Changes to an antibody Fv against archaeal elongation factor 1-beta

The target was archaeal elongation factor 1-beta, a nucleotide exchange factor in protein synthesis. The site was a largely acidic helical face with its neighbouring loops and a short stretch of strand. All structures and binding outcomes here were computed, and none came from an assay.

Target sequence: MGKALVVFKVFSDPKNLDKVEEGLKNITIEDIKFQDIKREPIGFGIEVIRVGYIVPDKTDGLMPALEKAVEEVEGVNNVEMDGVNLIS

Starting Fv: VH: QVQLQQSGAELVKPGASVKLSCKASGYNFNSKYMYWVKQRPGQGLEWIGEIRTRNGNTNFNEKFKSKATLTVDKSSSTAYMQLSSLTSEDSAVYYCTRGFTFKYWGQGTLVTVSA VL: DIQMTQSPASLSVSVGETVTITCRASENIVYTIAWYQQKQGKSPQLLVYAKSNLADGVPSRFSGSGSGTQYSLKINSLQSEDFGSYYCQHQYGSIYTFGGGTKLEIK

Here is the predicted structure of the unmutated complex.
Amino acid sequence: MGKALVVFKVFSDPKNLDKVEEGLKNITIEDIKFQDIKREPIGFGIEVIRVGYIVPDKTDGLMPALEKAVEEVEGVNNVEMDGVNLIS
Amino acid sequence: QVQLQQSGAELVKPGASVKLSCKASGYNFNSKYMYWVKQRPGQGLEWIGEIRTRNGNTNFNEKFKSKATLTVDKSSSTAYMQLSSLTSEDSAVYYCTRGFTFKYWGQGTLVTVSA
Amino acid sequence: DIQMTQSPASLSVSVGETVTITCRASENIVYTIAWYQQKQGKSPQLLVYAKSNLADGVPSRFSGSGSGTQYSLKINSLQSEDFGSYYCQHQYGSIYTFGGGTKLEIK
């Protein structure tokens, strides 16, 4: 029974960054736990949000559900999966 | 403000097809999903399916997989549902809705299938 | 293929009473549970998401709870604006399933 750290890069308009961070922290899917969130500058005064979640690695449908939930947060314009790292 | 404006009521014959529209405003339509729900008169809600606007990918309730076709027009921020081979069982109000938790709903489109 | 069995199908109650509506999932595979209110002639409105979180603007007399296969919506001190139909909804992966609904009528 393994767990993974799943990290997304989340893109939004600068005026929405606070709202997007709140929405990402409030995603509630059973067995998924919010881990950490940071803003990263990517040049030209633009920031992206990196957000991580702890996810059980052998549950069908859970990863698609999480990716959809992240994409559906208000103010999110685009989502890229940045990595998946096994942690147990 | 998120708004979903649906097309007007339809009166159609059995065996025909109908295409319903849902025009979205107040959010980035191209980066979200659209969901469709059926409600027969005096009855409960049924999820029909969803479309991911960015790439057009769909998932359906198996019951509706051969009945409904979902498409989007990104340039007009409009989602469409076509219902084919209509029968009296298809007489219902059809809603579009969006958000992971179905937070925003259109006003519904009444489809009446009558011989 | 998960079924949601909602009960009761209808209920006649007075203002001020406490009401509990239940949903039972046919399997213990549930990612999230939501509850919706629908007043006659209107679109559904989200009341509760993720089992127990109240949607914006929903009065605190509403509460959701449950685990495993059993979930409940409770309305304390019923108000006249609470009459209408209530639906639970289950999500698993990309599949959404509604309960059959509960019609709440004034006695």

Numbering is sequential along each chain and follows no antibody scheme. In the starting model, heavy-chain Glu50, Arg52 and Arg98 formed salt bridges with target Lys68, Glu71 and Glu74, respectively, while heavy-chain Tyr33 and Phe100 lay against the helix. Each variant was built on and compared with the template, the best design up to that point.

With phenylalanine in place of heavy-chain Lys32 and proline in place of heavy-chain Thr53, predicted binding was far worse than the template's. Lys32, in CDR-H1, had hydrogen-bonded to the backbone of target Glu71, Val73 and Val76, whereas Thr53, in CDR-H2, had no lasting contact. The variant could not be placed reliably. Phenylalanine cannot make those bonds and proline may have distorted its loop, so either could have been responsible.

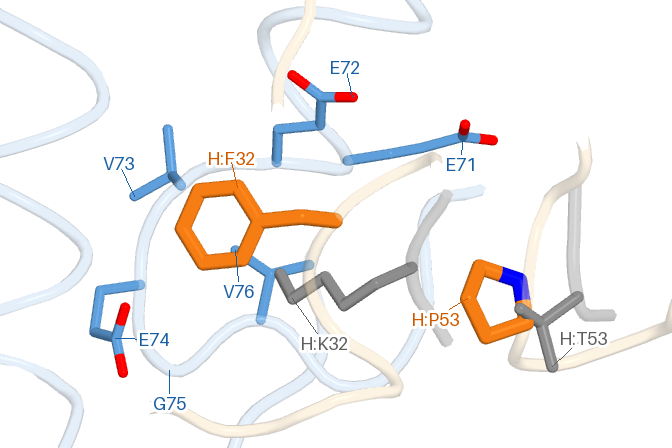
Heavy-chain Lys32 to phenylalanine and Thr53 to proline, with old side chains gray, new ones orange and target Glu71 through Val76 blue. Here and below, any dashes link polar atoms that lie close in one sampled model; the text follows the consensus of the predictions, so the two can differ.

When tyrosine in place of heavy-chain Glu50 and isoleucine in place of light-chain Gly93 were modeled, the complex was greatly destabilized, and no dependable pose emerged. Tyrosine removed the charge paired with target Lys68, and isoleucine may have crowded the spot where CDR-L3 grazed target Gly61 and Ala65.

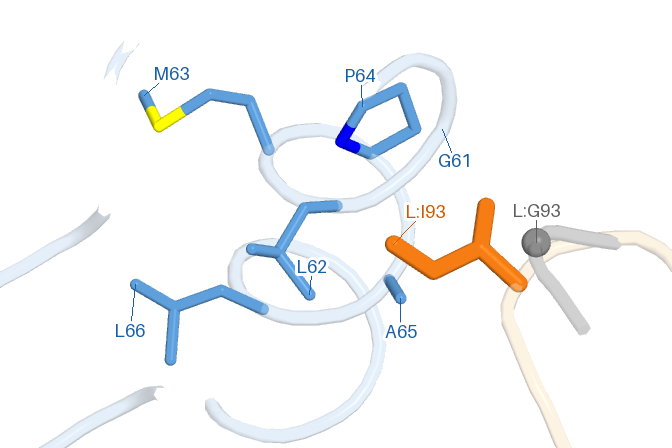
Light-chain Gly93 to isoleucine, laid onto the template's pose beside target Gly61 through Leu66.

When we put in tryptophan in place of light-chain Thr32 and phenylalanine in place of light-chain Tyr96, predicted affinity fell. The tryptophan, in CDR-L1, rested on target Thr28 and Ile29, where threonine had only brushed Thr28. But neighbouring light-chain Tyr31 lost its contact with target Ile29 and its hydrogen bond to target Leu62, suggesting that the large ring displaced it. Light-chain position 96 still only skimmed target Lys68.

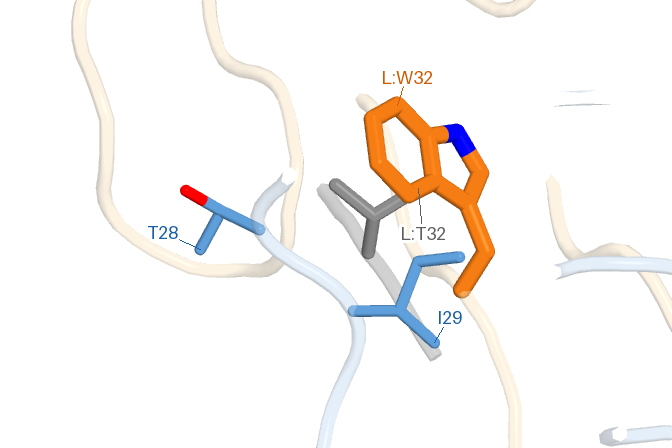
Light-chain Thr32 to tryptophan, with target Thr28 and Ile29.

Our calculations indicated that tryptophan in place of light-chain Ser94 favored complex formation. The CDR-L3 serine had hardly reached target Lys68, whereas the indole lay against target Pro64. Proline offers aromatic rings a good nonpolar surface, which probably explained the gain. This variant became the template.

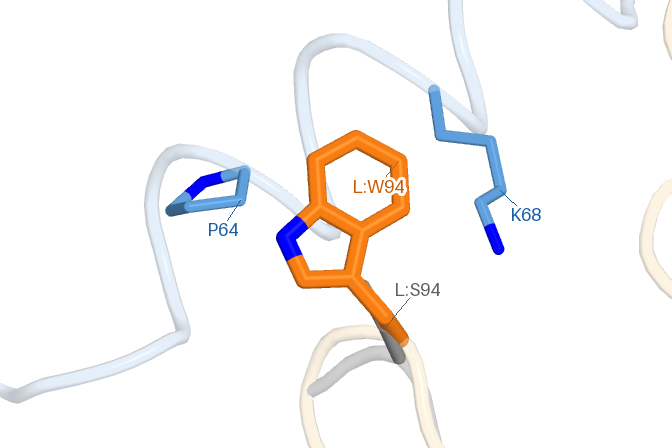
Light-chain Ser94 to tryptophan, with target Pro64 and Lys68.

Asparagine in place of heavy-chain Tyr33, with tyrosine in place of heavy-chain Phe100, was predicted to make binding much weaker. Both original rings had pressed against target Lys68 and Glu72, and Phe100, in CDR-H3, also met target Ile29 and Ala69. Losing the ring at position 33 was a plausible cost, but there was no trustworthy pose to inspect.

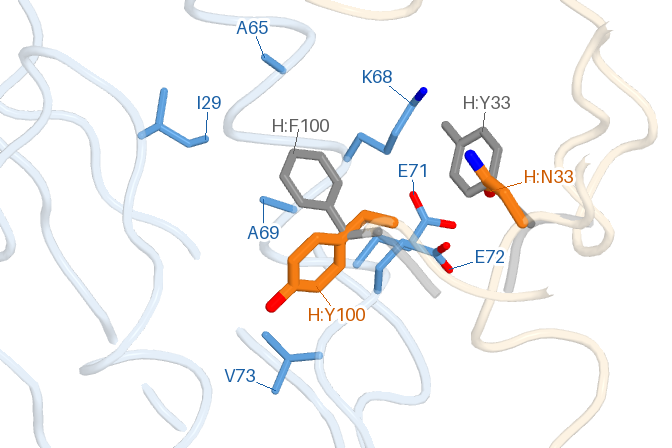
Heavy-chain Tyr33 to asparagine and Phe100 to tyrosine, laid onto the template's pose near target Ile29, Lys68 and Glu72.

With asparagine in place of light-chain Val30 and aspartate in place of light-chain Tyr96, computed binding was far worse than the template's. The old residues had only marginal contact with target Glu30 and Lys68, respectively, and the variant found no convincing pose. Those contacts did not explain so large a loss.

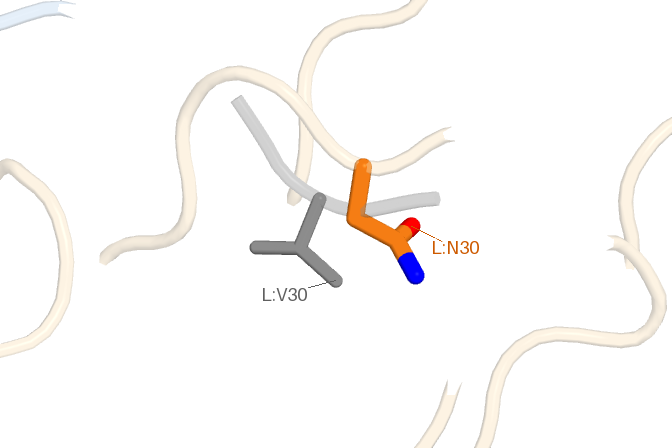
Light-chain Val30 to asparagine, with no target residue near enough to draw.

When glycine in place of heavy-chain Lys32 and tryptophan in place of heavy-chain Tyr33 were modeled, the complex was stabilized. The lysine's hydrogen bonds gave way to one from the glycine backbone to target Glu71. Tryptophan covered target Lys68 and Glu71 and kept the backbone bond to target Glu72. The pose shifted: heavy-chain Asn28 and Ser31 gained bonds to the target backbone, while heavy-chain Arg98 lost its salt bridge. Together, the small residue and broad ring may have seated CDR-H1 better. Both were carried forward.

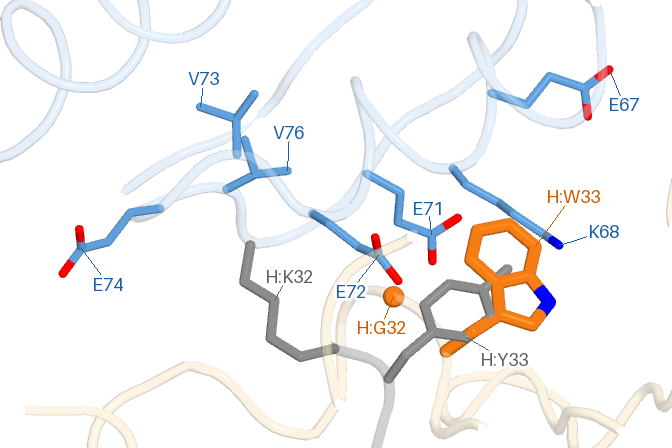
Heavy-chain Lys32 to glycine and Tyr33 to tryptophan, near target Lys68, Glu71, Glu72 and Val76.

When we put in phenylalanine in place of heavy-chain Tyr35, predicted affinity fell sharply. Tyrosine had leaned on target Lys68 and hydrogen-bonded to target Glu72, but phenylalanine scarcely touched either. Heavy-chain Trp33 and Arg98 also lost interactions with that glutamate. Since only a hydroxyl was removed, its bond probably held this patch in register.

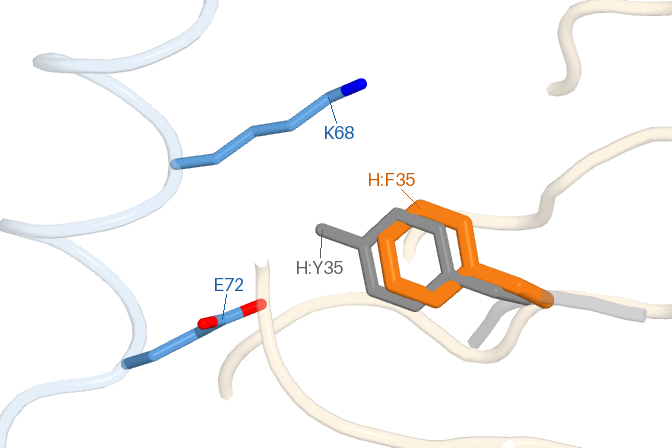
Heavy-chain Tyr35 to phenylalanine, with target Lys68 and Glu72.

Our calculations indicated that asparagine in place of light-chain Tyr96 strongly disfavored complex formation. In this template, the CDR-L3 tyrosine hydrogen-bonded to target Lys68. Asparagine, though polar, made no persistent contact, presumably because it was too short.

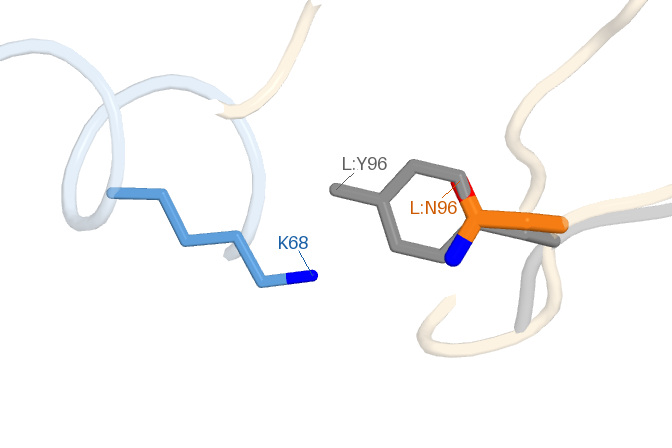
Light-chain Tyr96 to asparagine, with target Lys68.

Asparagine in place of heavy-chain Arg98 was predicted to make binding weaker. The CDR-H3 arginine had lain against target Glu72, a contact asparagine did not keep, and the backbone bonds from heavy-chain Gly32 and Trp33 to the helix disappeared too. Even without its salt bridge, the long side chain seemed to support the interface.

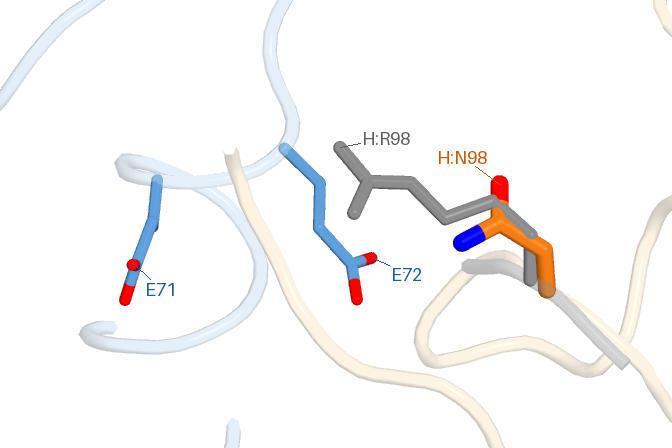
Heavy-chain Arg98 to asparagine, with target Glu71 and Glu72.

With proline in place of light-chain Tyr49 and phenylalanine in place of light-chain Tyr96, predicted binding was far worse than the template's, and the pose was uncertain. Proline removed a framework ring that had rested on target Thr28, and might have strained the backbone. Phenylalanine lacked the hydroxyl for bonding to target Lys68. Their effects could not be separated.

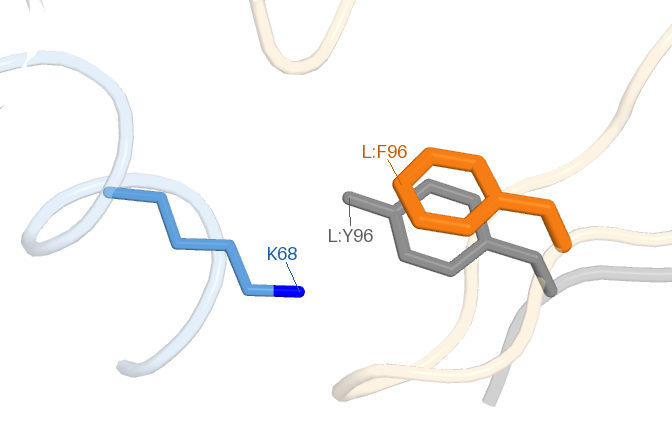
Light-chain Tyr96 to phenylalanine, with target Lys68.

When phenylalanine in place of heavy-chain Asn28 and glycine in place of light-chain Tyr92 were modeled, the complex was greatly destabilized. Phenylalanine traded a hydrogen bond to the backbone of target Val76 for packing on target Asn77, and glycine gave up most of the contact with target Gly61. Heavy-chain Tyr35 and Phe100 also came away from target Lys68, so loosening the edges may have unsettled the centre.

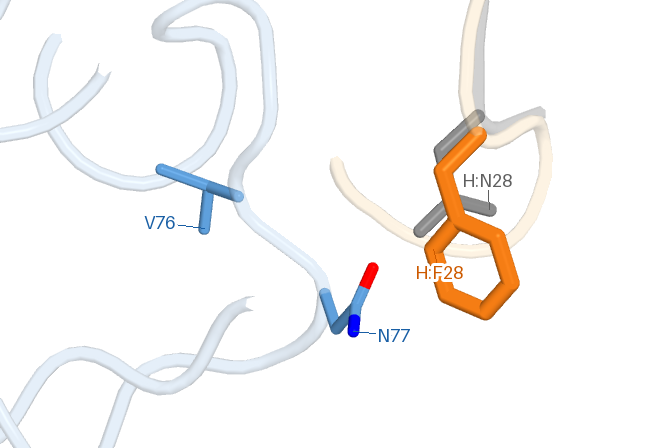
Heavy-chain Asn28 to phenylalanine, with target Val76 and Asn77.

When we put in lysine in place of heavy-chain Ser31 and tryptophan in place of light-chain Thr32, expected affinity fell steeply. Lysine bonded to the target backbone at Val73 and Val76, where serine had used Glu71 and Val76, and heavy-chain Asn28 and Trp33 lost hydrogen bonds. The new tryptophan exchanged a bond to target Glu30 for contact with target Ile29. Either side chain may have been too bulky.

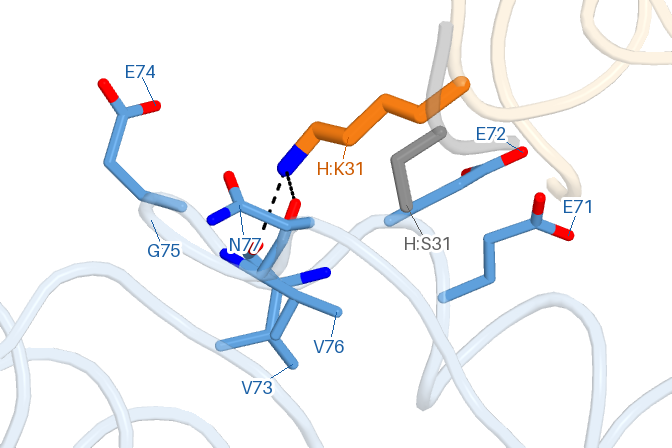
Heavy-chain Ser31 to lysine, with target Glu71 through Asn77.

Our calculations indicated that aspartate in place of heavy-chain Gly32 strongly disfavored complex formation. The glycine backbone had bonded to target Glu71, and the variant had no reliable pose. A carboxylate here would probably be repelled by the target's nearby glutamates and backbone carbonyls, and might also lack room.

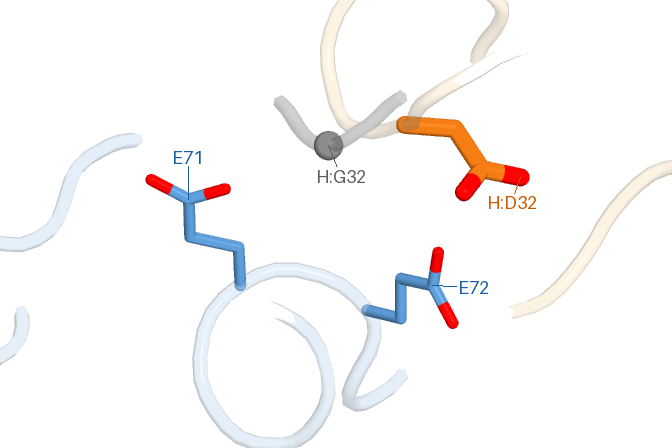
Heavy-chain Gly32 to aspartate, with target Glu71 and Glu72.

Tyrosine in place of heavy-chain Phe100, with valine in place of light-chain Thr32, was predicted to make binding stronger. Tyrosine kept the ring's contacts with target Ile29, Ala65, Lys68 and Ala69 and added a hydrogen bond to the backbone of target Thr28. Valine packed against target Glu30, to which the similarly sized threonine had hydrogen-bonded. Both were kept, and neither could be credited alone. The earlier loss with this tyrosine may therefore have reflected its partner, heavy-chain Asn33, or the older template.

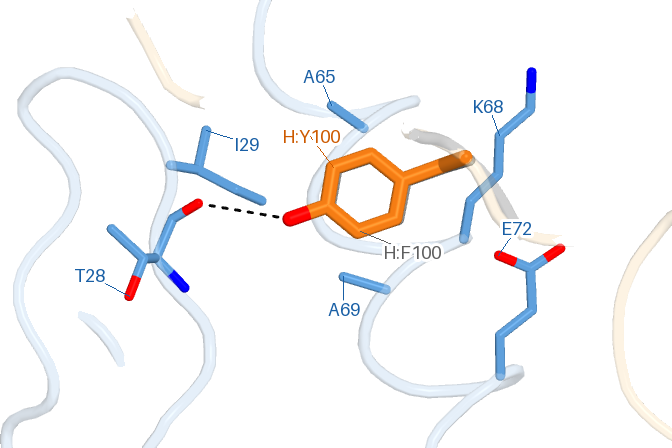
Heavy-chain Phe100 to tyrosine, with target Thr28, Ile29, Ala65, Lys68, Ala69 and Glu72.

This variant was the best overall, with a confidently modeled interface and far better predicted binding than the start. It carried heavy-chain Gly32, Trp33 and Tyr100 and light-chain Val32 and Trp94.

Final Fv: VH: QVQLQQSGAELVKPGASVKLSCKASGYNFNSGWMYWVKQRPGQGLEWIGEIRTRNGNTNFNEKFKSKATLTVDKSSSTAYMQLSSLTSEDSAVYYCTRGYTFKYWGQGTLVTVSA VL: DIQMTQSPASLSVSVGETVTITCRASENIVYVIAWYQQKQGKSPQLLVYAKSNLADGVPSRFSGSGSGTQYSLKINSLQSEDFGSYYCQHQYGWIYTFGGGTKLEIK

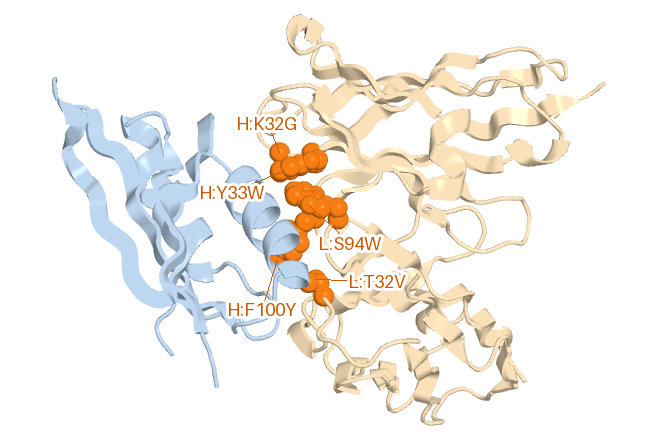
The final complex, with the target pale blue, the binder pale orange and side chains that differ from the start as orange spheres.

The predictions favored a binder that surrounded target Lys68 and Glu72 with aromatic rings and well-placed polar groups. Single changes gave the clearest support for hydrogen-bonding tyrosines at heavy-chain 35 and light-chain 96, a long arginine at heavy-chain 98, and tryptophan at light-chain 94 against target Pro64. Paired changes pointed to glycine and tryptophan at heavy-chain 32 and 33, and to tyrosine at heavy-chain 100 with a compact valine at light-chain 32. Less directly, they supported keeping heavy-chain Glu50 opposite target Lys68 and small polar residues at heavy-chain 28 and 31 against the target backbone. The predictions disfavored aspartate at heavy-chain 32, shortening or removing the groups that reached target Lys68 and Glu72, and both combinations that put tryptophan at light-chain 32.